# Nanobody substitutions against a Veillonella diphosphokinase

The target is 2-amino-4-hydroxy-6-hydroxymethyldihydropteridine diphosphokinase from Veillonella.

Target sequence: MYTYFIGVGSNLGDRYRYIDEAFQSFQTRHDIYNAHTSTLIETEPWGYKDQDTFINGMWSCESSLSPHDMLEVLQNLERIAGRERHIHWGPRTLDLDIILIYKDDRLLSVEDESLTVPHPYFWERDFVLKSLKELLPDFIYDGISIKDRLSVLDI

Starting nanobody, numbered sequentially along the chain: EVQLVESGGGLVQPGGSLRLSCAASGFTLRLFAMSWVRQAPGKGLEWIGRILSLGLTKYNPSLESLVTISRDNSKNTLYLQMNSLRAEDTATYYCARGFGDGADPLANLDYWGQGTTVTVSS

Every structure and binding outcome here comes from computation, with no experimental measurement behind it.

## Trial 1: L56I

Binder L56, in CDR2, only grazes target P120. Does isoleucine make a difference?

Predicted binding is about the same, so the starting design remains the running best. The model cannot place I56 reliably, but such a marginal contact may matter little.

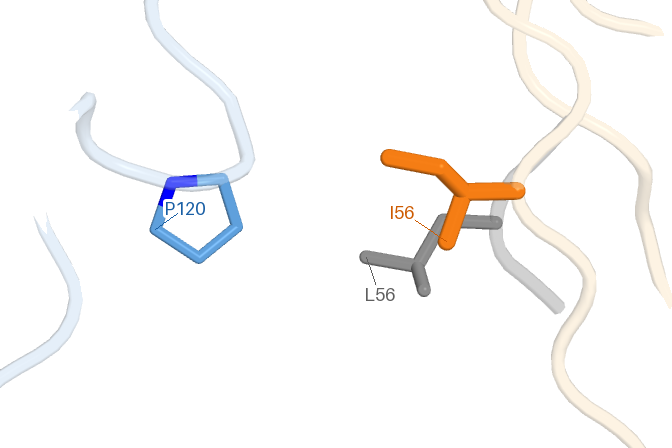
L56I beside target P120, with the old side chain gray, the new one orange and the target blue. In every panel, a dashed line is a polar contact in that particular model; the text goes by what most predictions agree on, which may be fewer bonds.

## Trial 2: L31D and K58M

Binder L31, in CDR1, rests against target V152 and hydrogen-bonds through its backbone to target R149, while K58 in CDR2 has no steady partner. What do aspartate and methionine do?

Computed binding goes down, and the new contacts are uncertain. A charge beside the nonpolar valine could be costly, though neither substitution is tested alone.

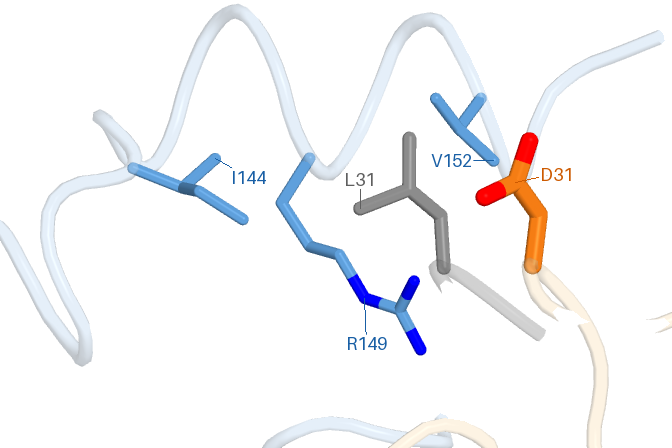
L31D with target I144, R149 and V152.

## Trial 3: R30Y and D101G

Binder R30, in CDR1, forms a salt bridge with target D142, and D101 in CDR3 lies against target W46. How do tyrosine and glycine fare?

The variant is less likely to bind, by the model, and has no dependable pose. Losing either the charge pair or the tryptophan contact could be responsible.

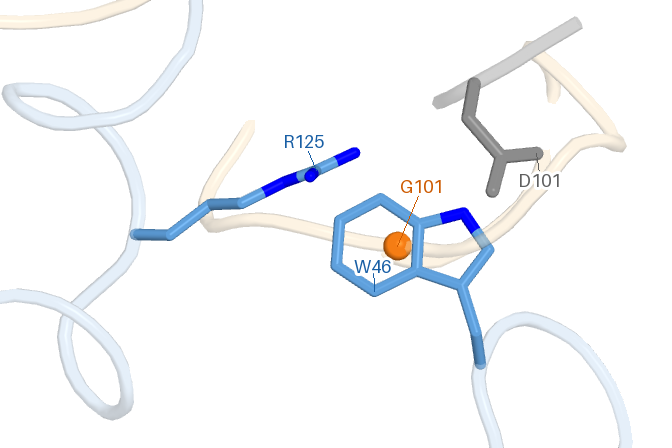
D101G, overlaid on the earlier design's pose, with target W46 and R125.

## Trial 4: L54W

Binder L54, in CDR2, nestles against target W123, Y141 and D142. What happens with tryptophan there?

Predicted binding is weaker. Its placement is unresolved, but the broad, rigid ring may fit poorly among these residues.

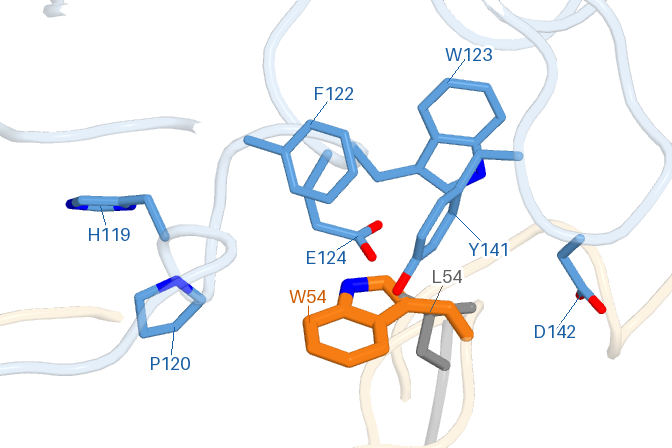
L54W with nearby target residues, including W123, Y141 and D142.

## Trial 5: S53K and L54M

Binder S53 hydrogen-bonds to target E124 and R149, with a backbone bond to E124 as well. What if it becomes lysine while its neighbor L54, against target W123, Y141 and D142, becomes methionine?

The pair is computed to be unfavorable. No trustworthy geometry emerges, but lysine may be too long to reproduce serine's bonds. Methionine's share cannot be separated.

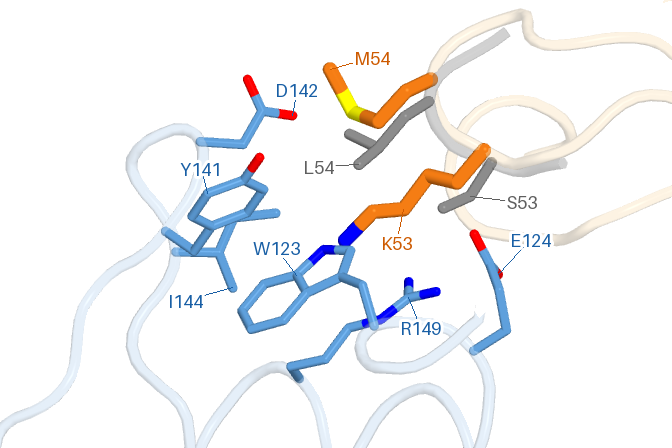
S53K and L54M, overlaid on the earlier pose, near target W123, E124, Y141 and R149.

## Trial 6: L54P

How does proline compare with binder L54 in its spot against target W123, Y141 and D142?

The modelled interface deteriorates, leaving the new contacts unclear. Proline has a shorter reach and restricts the backbone, so it may both give up packing and distort CDR2.

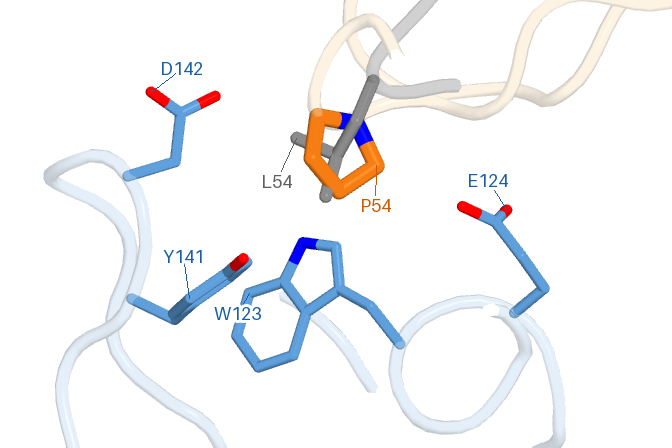
L54P with target W123, E124, Y141 and D142.

## Trial 7: S53Y and K58I

Binder S53 bonds to target E124 and R149, whereas binder K58 makes no lasting contact. What comes of tyrosine and isoleucine in their places?

Binding is predicted to be weaker, with no reliable pose to inspect. Tyrosine, like lysine before it, may crowd a site suited to serine, although both come with a second substitution.

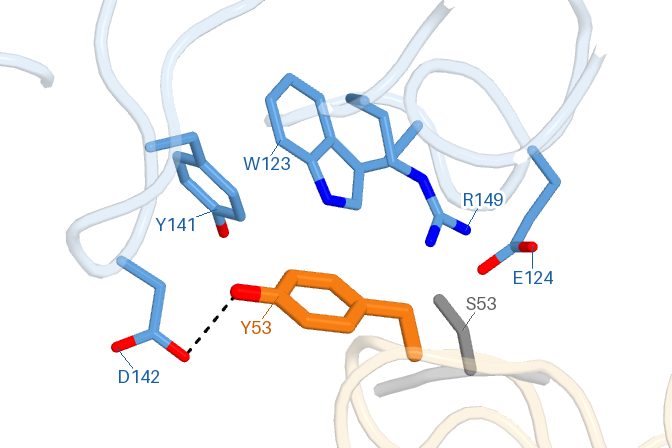
S53Y among target residues including E124 and R149.

## Trial 8: F99Y

Binder F99, in CDR3, sits against target Y121 and E124. What does adding a hydroxyl to its ring do?

Computed binding goes down. The tyrosine's position is uncertain, but its hydroxyl may lack room or be buried without a partner.

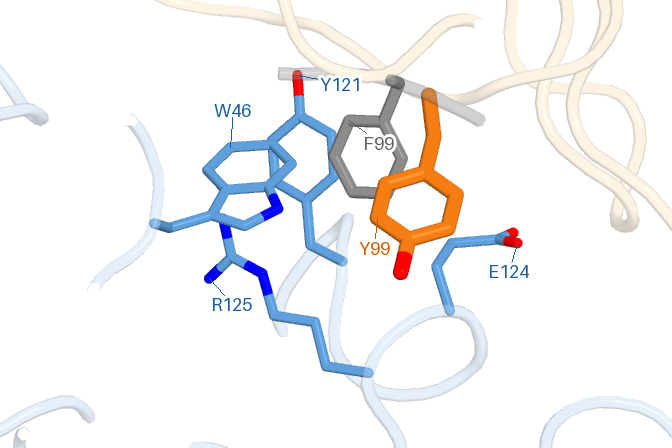
F99Y with target W46, Y121, E124 and R125.

## Trial 9: L54M and D104I

Binder L54 contacts target W123, Y141 and D142, and D104 in CDR3 touches target Y48. How does the design respond to methionine and isoleucine?

By the model, it is less likely to bind, and its contacts are unsettled. L54M is common to this trial and trial 5, but it is never isolated, so the cause stays open.

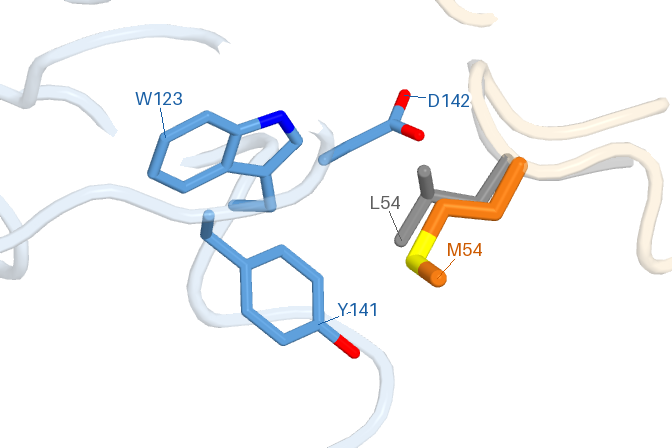
L54M, overlaid on the earlier pose, with target W123, Y141 and D142.

## Trial 10: L31I

Binder L31 meets target V152 with its side chain and target R149 with its backbone. Does switching to its isomer matter?

The substitution is computed to be unfavorable. The model offers no firm pose, but branching closer to the backbone might disturb either contact, suggesting that shape matters here as well as hydrophobicity.

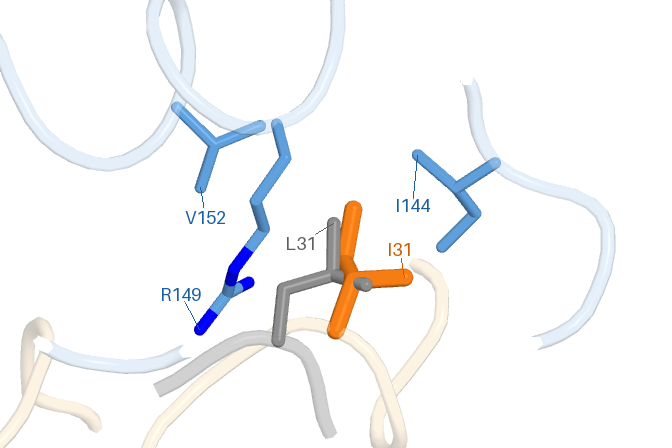
L31I with target I144, R149 and V152.

## Trial 11: N108G

Binder N108, in CDR3, leans on target W46. What follows when glycine removes the side chain?

The modelled interface improves, and N108G is carried forward in the new running best. G108 has no steady target contact, and binder D101 also loses its contact with W46. These losses do not explain the gain, though glycine may let the loop settle with less strain.

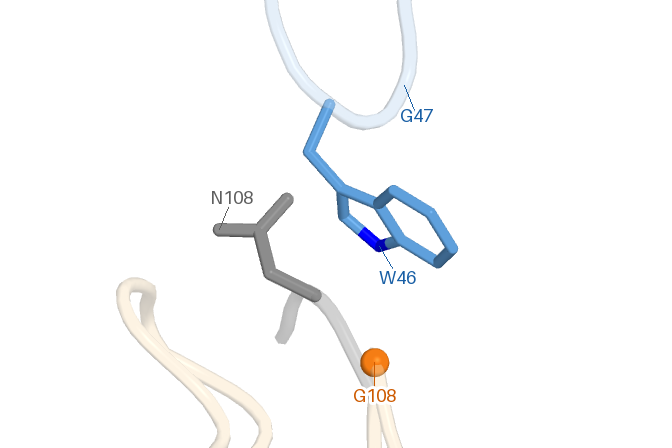
N108G with target W46 and G47.

## Trial 12: L54R and D101G

In the running best, binder L54 still touches target W123, Y141 and D142, and binder D101 forms a salt bridge with target R125. What do arginine and glycine bring?

Predicted binding is far weaker, and neither substitution is kept. The new contacts cannot be trusted, but glycine cannot form the salt bridge, and D101G also features in the unfavorable trial 3. Arginine's own effect is not separable.

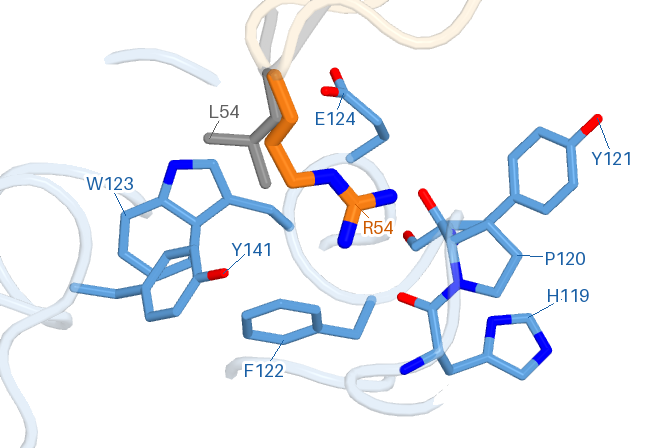
L54R, overlaid on the earlier pose, near target H119, P120, W123 and Y141.

## Trial 13: L54R and K58D

Binder L54 lies against target W123, Y141 and D142, and binder K58 now just brushes target Y121. What if arginine at 54 is paired with aspartate at 58?

Computed binding goes up sharply, and both substitutions join N108G in the running best. R54 hydrogen-bonds to the target backbone at P118, H119 and P120, and to target Y141. D58 hydrogen-bonds to target Y121, while binder S53 loses its side-chain bond to target E124.

Arginine's flexible chain ends in hydrogen-bond donors that plausibly suit the carbonyls of this target loop, and aspartate can accept a bond from a tyrosine hydroxyl. Neither earns the credit alone, and the contrast with trial 12 shows how much an accompanying substitution can matter.

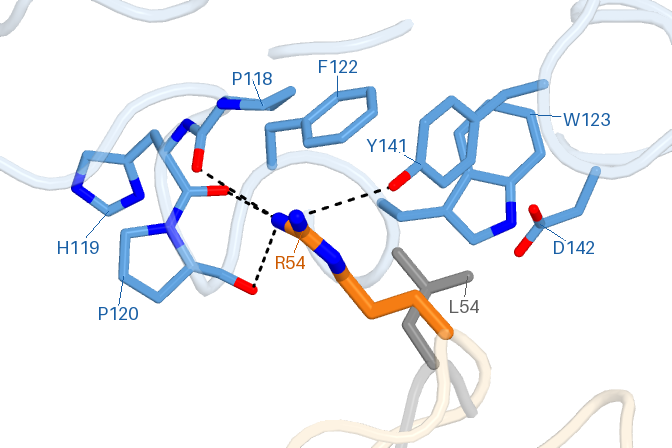
L54R among target residues including P118, H119, P120 and Y141.

## Trial 14: L31D and R54E

Binder L31 engages target R149 and V152, while binder R54 bonds to target Y141 and the P118–P120 backbone. What is the effect of making both acidic?

The variant is far less likely to bind, by the model, and its pose is unresolved. Glutamate cannot donate arginine's hydrogen bonds and may be repelled by target D142. L31D may add a cost, as suspected in trial 2.

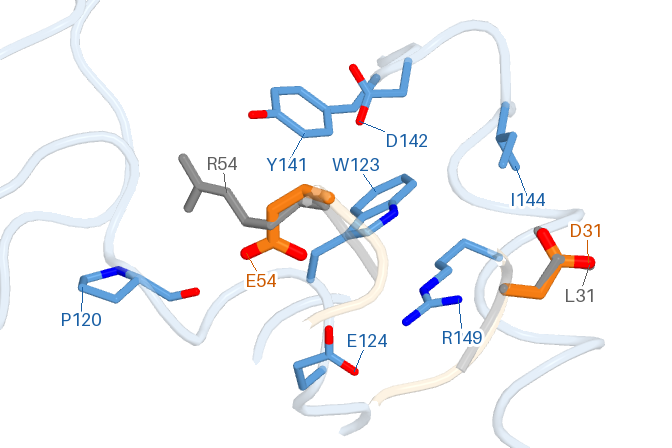
R54E and L31D, overlaid on the earlier pose, near target P120, Y141, D142 and R149.

## Trial 15: R54S and G102A

Binder R54 reaches target Y141 and the P118–P120 backbone, and G102 in CDR3 skims target W89. How do serine and alanine compare?

The modelled interface deteriorates greatly. S54 makes only glancing contact with target E124, and A102 has no steady partner. Binder S53 regains its side-chain bond to E124, but binder D101 loses its salt bridge with target R125. Serine is probably too short to reach the loop, while alanine may shift CDR3.

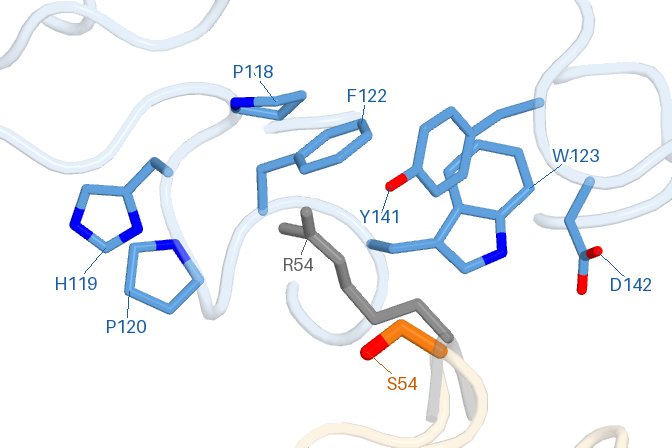
R54S among target residues including P118, H119, P120 and Y141.

## Trial 16: R50Y

Binder R50, in CDR2, hydrogen-bonds to target Y121. What does tyrosine do in its place?

Predicted binding is much weaker, so the running best stands. Y50 still bonds to Y121, binder S53 regains its side-chain bond to target E124, and binder F99 gains contact with target R125. However, binder R54 loses its bond to target Y141, and binder D58 its bond to Y121. The ring apparently preserves its own contact at the expense of its neighbors'.

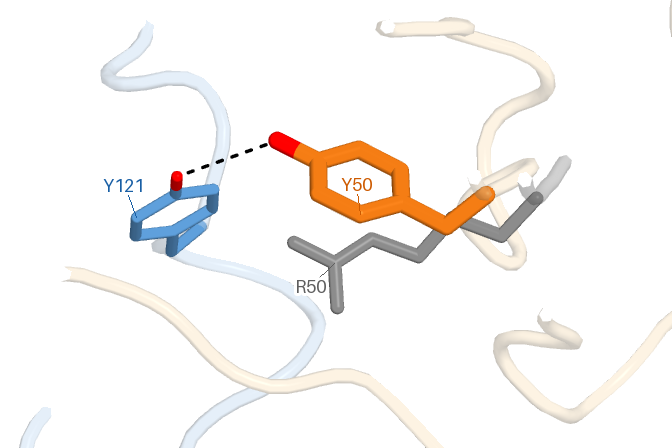
R50Y with target Y121.

## The design with L54R, K58D and N108G

The overall best comes from trial 13. Its predicted binding is far stronger than the starting design's, with moderate confidence in the modelled interface.

Final sequence: EVQLVESGGGLVQPGGSLRLSCAASGFTLRLFAMSWVRQAPGKGLEWIGRILSRGLTDYNPSLESLVTISRDNSKNTLYLQMNSLRAEDTATYYCARGFGDGADPLAGLDYWGQGTTVTVSS

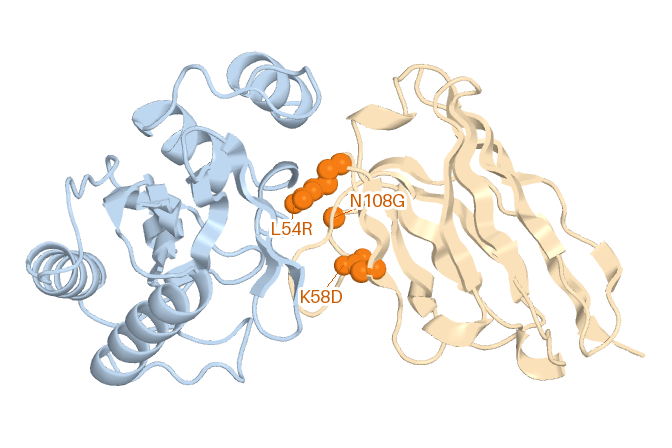
The final complex, with the target pale blue, the binder pale orange and the side chains that differ from the start as orange spheres.

## What does this target want from a binder?

The predictions favor a CDR2 that hydrogen-bonds to the target's P118–Y121 loop. That means a long donor, arginine, at binder position 54 for the loop backbone and target Y141, with binder R50 and D58 both engaging target Y121. A small serine at 53 bonds through its backbone to target E124.

Around these bonds, the model favors nonpolar side chains: binder L31 and F32 against target V152, binder L52 and F99 against target Y121 and E124, binder L56 against target P120, and binder A103 against target W89. It also favors an acidic residue at binder 101, facing target R125, and glycine at 108.

Single substitutions argue against isoleucine at binder 31, tyrosine at 50 or 99, and tryptophan or proline at 54. Paired substitutions argue less directly against aspartate at 31, large residues at 53, methionine, glutamate or serine at 54, and glycine at 101.